The target was the Ribonucleases P/MRP subunit Pop8-like domain-containing protein from Yarrowia.

Target sequence: MHSKVVTQPEWSYFELELTTENNRSQGSLFDILTWNRTITAALSQLYGQVGEALHFDILQHFFAGKRQACIVRVPSDCRDKFQAAVAGFQGSLDSLGSGDLQCGILVVRVSNSMVGVCGPRRF

Starting nanobody, numbered sequentially along the chain: QVQLQESGGGLVQAGGSLRLSCKASGIPIEDYAMTWYRQAPGKERELVALISDDGYALTVDSVKGRFTISRDNVQNTVYLEMNNLKPEDTAVYYCNASNLQTGESYWGQGTQVTVSS

All structures and outcomes described here were computed predictions, unverified by measurement.

The first variant, D54T+Y56V+L58I, altered the binder's CDR2. D54 had hydrogen-bonded to target Y13, Y56 had lain against Y13 and S111, and L58 against E15 and I71. The predicted binding outlook was negative, so the starting design remained the baseline. The binder settled into a different pose, with V56 on target Q60 and F62, I58 on L59, Q60, I71 and M114, and T54 without a stable partner. Losing the hold on Y13 may have outweighed these contacts.

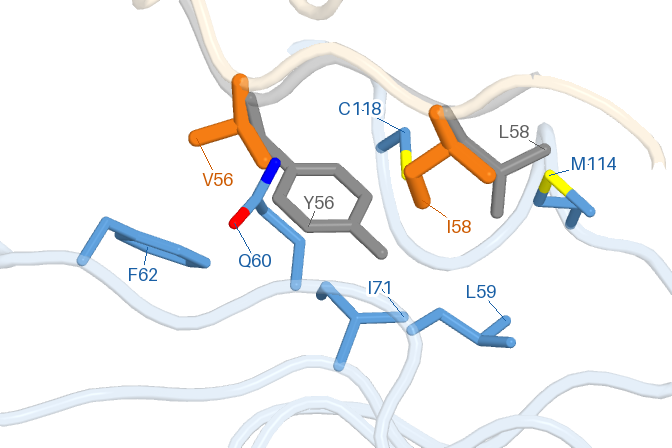
L58I and Y56V near target L59, Q60, F62 and I71, with the old binder laid onto the new pose (old side chains gray, new ones orange, target residues blue). Here and below, any dashes link polar atoms that lie close in one sampled model; a bond that most other predictions lack is treated as absent in the text.

L100E replaced a CDR3 leucine that rested on target L59. Set against the baseline, its predicted binding was far inferior. No reliable pose emerged, plausibly because a charged carboxylate is a poor partner for a nonpolar leucine.

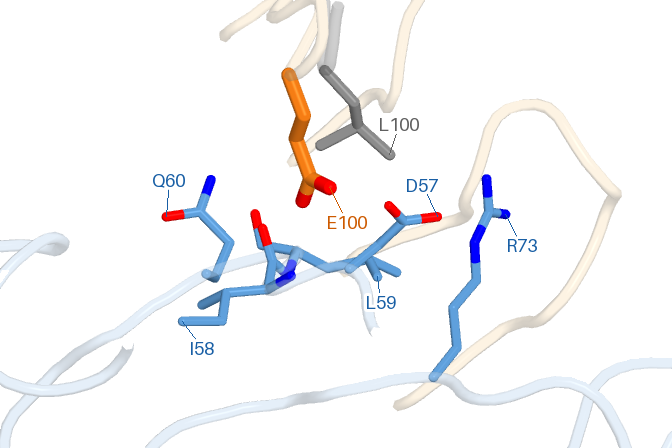
L100E overlaid on the baseline pose, near target D57, L59 and R73.

Y56M exchanged the CDR2 tyrosine that contacted target Y13 and S111 for methionine. The mutation was estimated to diminish binding greatly. The binder could not be placed with confidence, suggesting that a flexible chain could not stand in for a flat ring against Y13.

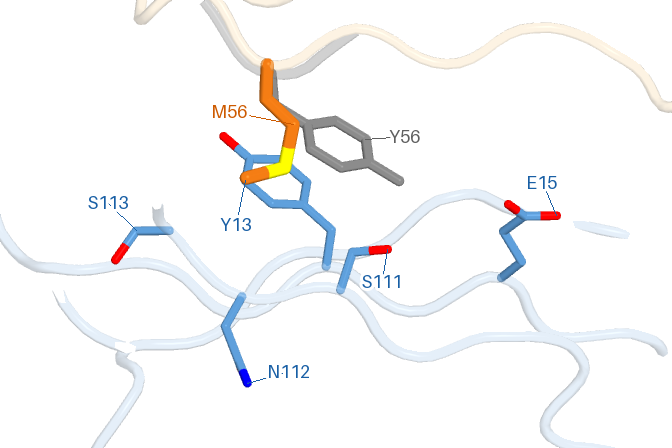
Y56M overlaid on the baseline pose, near target Y13 and S111.

T35F+D53Y+D54E changed CDR1 T35, which grazed target Q60, and two CDR2 aspartates, which formed a salt bridge to R73 and a hydrogen bond to Y13, respectively. Modelled binding fell far short of the baseline, with no dependable pose. Crowding by the new rings or loss of the salt bridge could have been responsible.

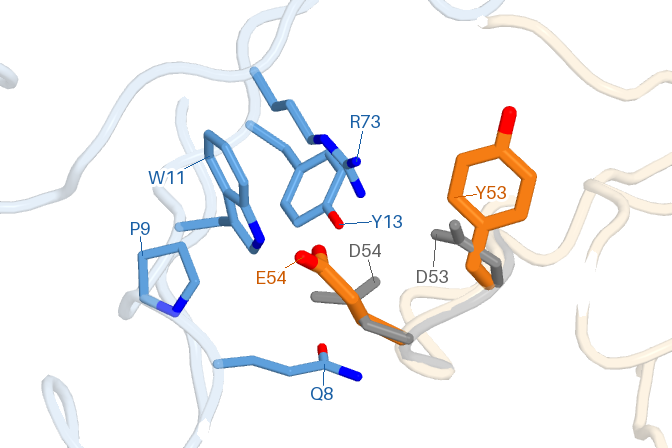
D54E and D53Y on the baseline pose, beside target W11, Y13 and R73.

L58P put proline in CDR2, where leucine had packed against target E15 and I71. With it in place, the nanobody was predicted to bind far better, and this variant became the baseline. P58 only brushed those two residues, while binder A33 gained contact with target L59. The local contacts did not explain so large a gain, although proline's restricted backbone may have favored a useful loop shape.

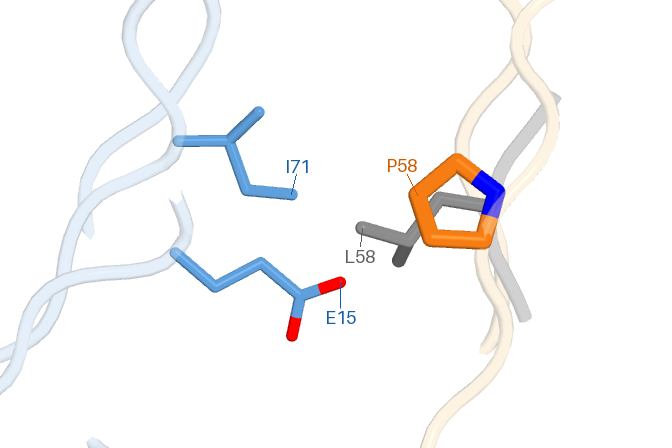
L58P beside target E15 and I71.

The new baseline was changed by S52V+D53N+N96Y. In CDR2, S52 had hydrogen-bonded to target Y13, and D53 had engaged Q8 and R73; in CDR3, N96 had hydrogen-bonded to Q60. Severe impairment of predicted binding followed, and the pose became uncertain. Removing a hydroxyl, a charge and an amide together probably cost too many polar links.

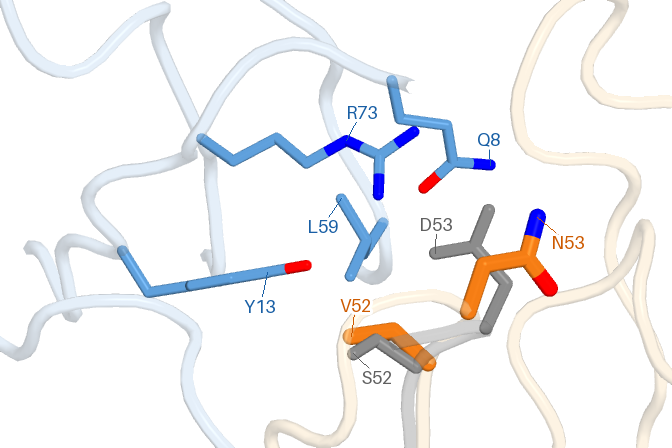
S52V and D53N on the baseline pose, near target Q8, Y13 and R73.

S52E+D53Y+D54V rewrote the CDR2 stretch that hydrogen-bonded to target Q8, Y13 and S113 and paired with R73. The computed binding outlook was strongly negative. No convincing pose was found, perhaps because tyrosine and valine could not reproduce the polar contacts of the two short aspartates.

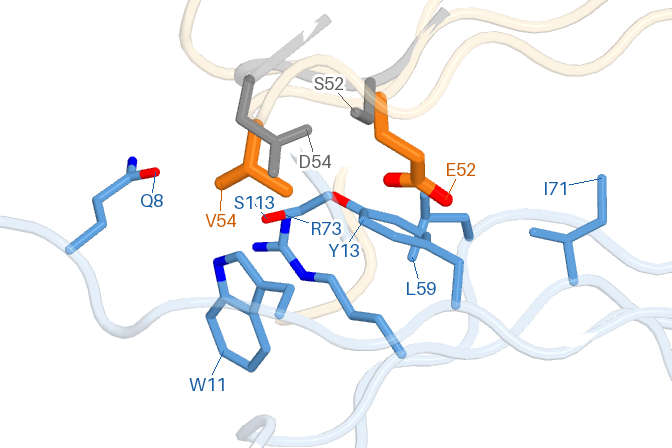
D54V and S52E on the baseline pose, near target Y13, R73 and S113.

L50G+D53E+G55S also lay in CDR2. L50 had packed against target L59 and Q60, D53 had engaged Q8 and R73, and G55 had no lasting contact. Compared with the baseline, predicted binding was much inferior, and the binder's placement was unresolved. Glycine presumably left a gap where leucine had been, though the other mutations may also have contributed.

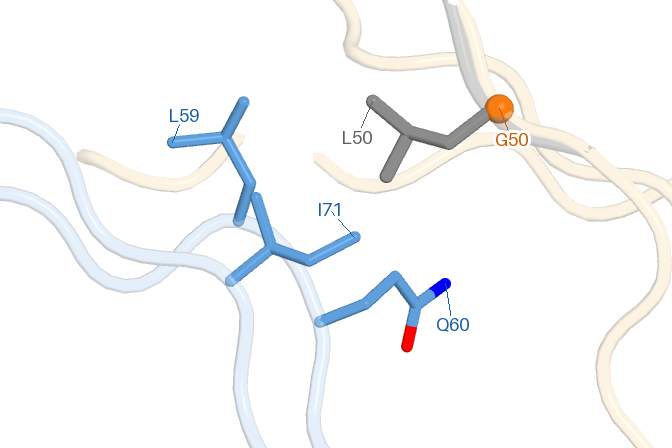
L50G on the baseline pose, facing target L59, Q60 and I71.

T35A+L50D+L100I spanned all three CDRs. T35 had hydrogen-bonded to target Q60, L50 had contacted L59 and Q60, and L100 had touched L59. The combination was estimated to reduce binding sharply, leaving no trustworthy pose. A charge beside target L59 and a missing hydroxyl beside Q60 were both plausible causes.

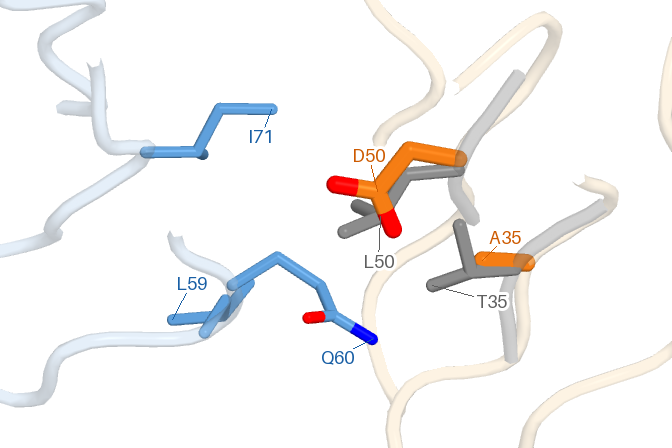
L50D and T35A on the baseline pose, facing target L59, Q60 and I71.

S52A+Y56F+A57T altered CDR2, where S52 hydrogen-bonded to target Y13, Y56 lay on Y13 and S111, and A57 had no regular partner. Its modelled binding underperformed the baseline. A52 still touched Y13, F56 kept the tyrosine's contacts and added N112 and S113, and T57 remained free. Binder P58 and T59 reached target Y13 and R109, respectively, but A33 left L59, and D54 lost its packing on Y13 and its hydrogen bond to S113. The added packing apparently did not repay these losses.

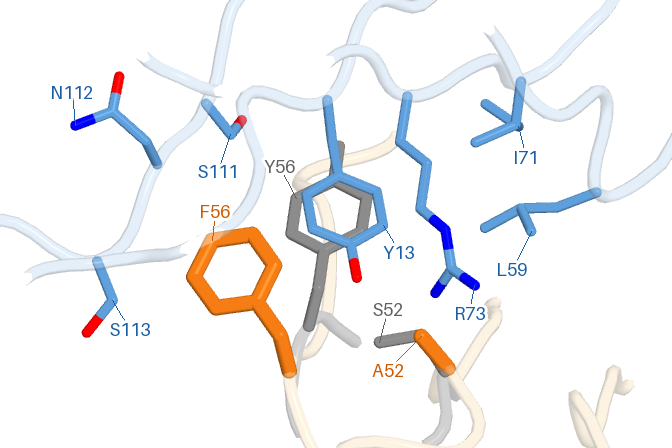
Y56F and S52A with target Y13, S111, N112 and S113.

Y56V+P58H+N96K replaced the CDR2 ring on target Y13 and S111, the proline skimming E15 and I71, and the CDR3 amide bonded to Q60. With these mutations, the nanobody was expected to bind far worse. It had no well-defined pose, possibly reflecting the loss of both aromatic packing and proline's rigidity.

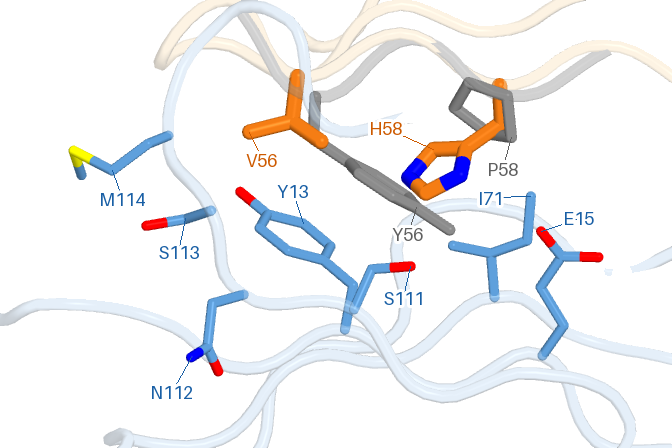
P58H and Y56V on the baseline pose, near target Y13, E15 and I71.

The binder was next changed by L100I alone, at the CDR3 contact with target L59. Enhanced binding was predicted, and the mutation joined L58P in the baseline. I100 touched target D57 as well as L59; in the framework, Y37 gained target F62 while L47 lost Q60. Isoleucine probably offered a better shape while staying nonpolar, unlike glutamate. The earlier decline with T35A+L50D+L100I therefore likely arose from T35A, L50D or both.

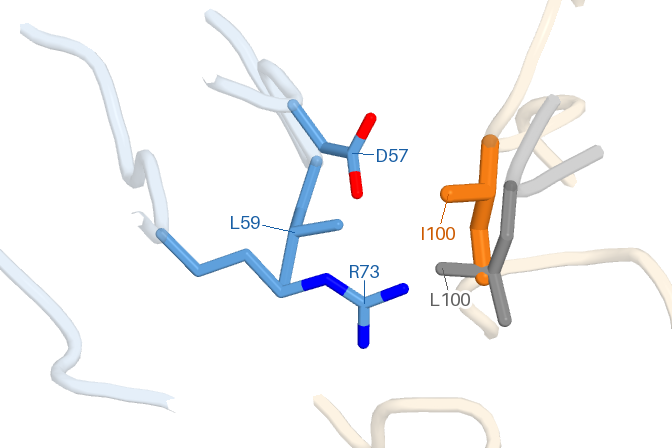
L100I beside target D57, L59 and R73.

D54H+Y56T+S98G changed two CDR2 residues that held target Y13, along with a CDR3 serine in faint contact with L59 and Q60. The outlook for predicted binding was markedly negative. No secure pose remained, consistent with a need for the ring at binder position 56, although that effect was not isolated here.

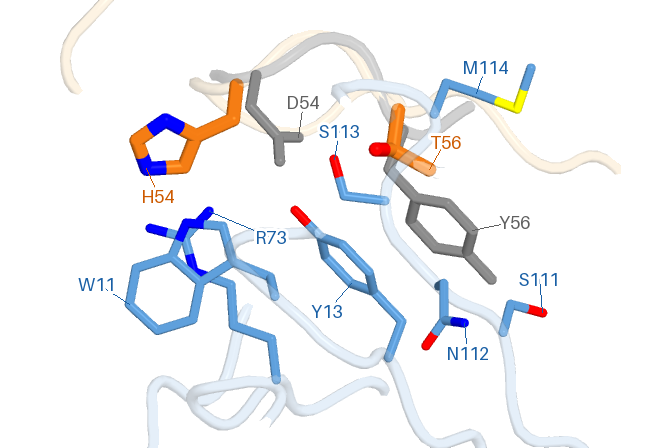
Y56T and D54H on the baseline pose, near target W11, Y13 and S111.

D54V+Y56L+N96Y replaced the same two partners of target Y13, plus the CDR3 asparagine bonded to Q60. Against the baseline, computed binding was far inferior, with no credible pose. Valine's side chain cannot hydrogen-bond and leucine lacks a flat face, so hydrophobicity alone seemed insufficient around Y13.

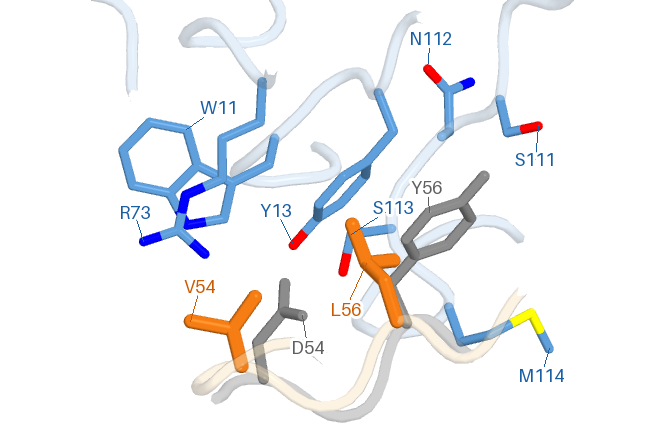
Y56L and D54V on the baseline pose, near target Y13, R73 and S111.

A33G+L50Q+N96T changed one residue in each CDR. A33 and L50 had rested against target L59, while L50 and N96 had contacted Q60. Binding was estimated to drop steeply, and the pose was indeterminate. Less nonpolar surface beside L59 and a shorter reach toward Q60 offered possible explanations.

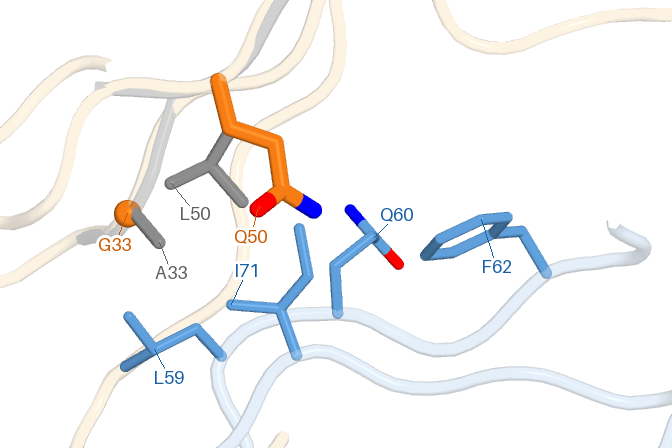
L50Q and A33G on the baseline pose, near target L59, Q60 and F62.

A33T+S52A+S98F changed CDR1 A33 on target L59, CDR2 S52 bonded to Y13, and CDR3 S98, which scarcely reached L59 and Q60. Its predicted binding outperformed the baseline, and all three mutations were kept. In a shifted pose, T33 hydrogen-bonded to the backbone of target L59, A52 packed against L59, and F98 covered I32, L59, Q60 and H61. Binder D54 gained a salt bridge to R73, while Y37, L50 and Y56 lost packing on Q60, L59 and S111, respectively. The new ring and polar links may have outweighed those losses, but no single mutation could be credited.

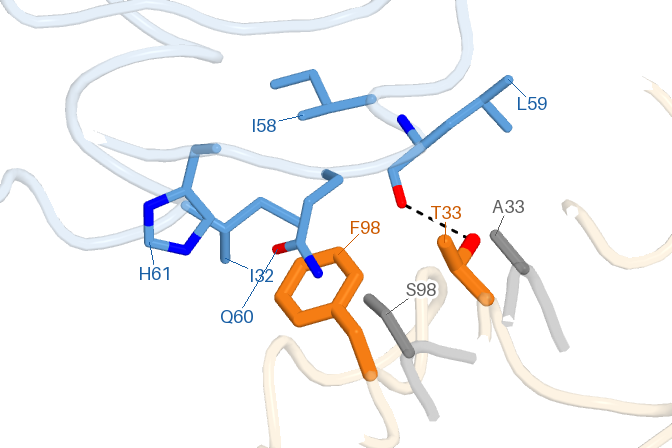
S98F and A33T with target I32, L59, Q60 and H61.

The best design overall carried A33T+S52A+L58P+S98F+L100I and was predicted to bind far better than the starting nanobody.

Final sequence: QVQLQESGGGLVQAGGSLRLSCKASGIPIEDYTMTWYRQAPGKERELVALIADDGYAPTVDSVKGRFTISRDNVQNTVYLEMNNLKPEDTAVYYCNAFNIQTGESYWGQGTQVTVSS

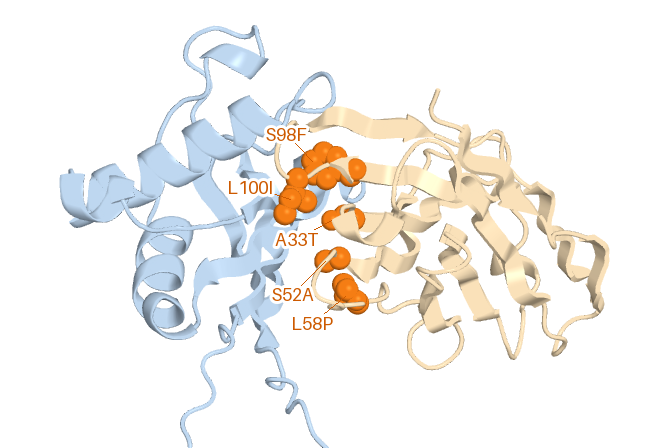
The final complex, with the target pale blue, the binder pale orange and side chains that differ from the start shown as orange spheres.

Around target L59 and Q60, the predictions favored nonpolar packing from binder L50, A52, F98 and I100, combined with small hydrogen-bonding side chains at T33, T35 and N96. Around target Y13 and R73, they favored an aromatic ring at binder position 56 and aspartates at 53 and 54. Proline was preferred at 58 despite its light contact. In the framework, Y37 and L47 rested on target F62, and D61 paired with R109.

The predictions argued against glutamate at binder position 100 and against removing the ring at 56. On the less direct evidence of combined mutations, they also disfavored glycine or polar residues at 50 and the replacement of T35, D53, D54 or N96.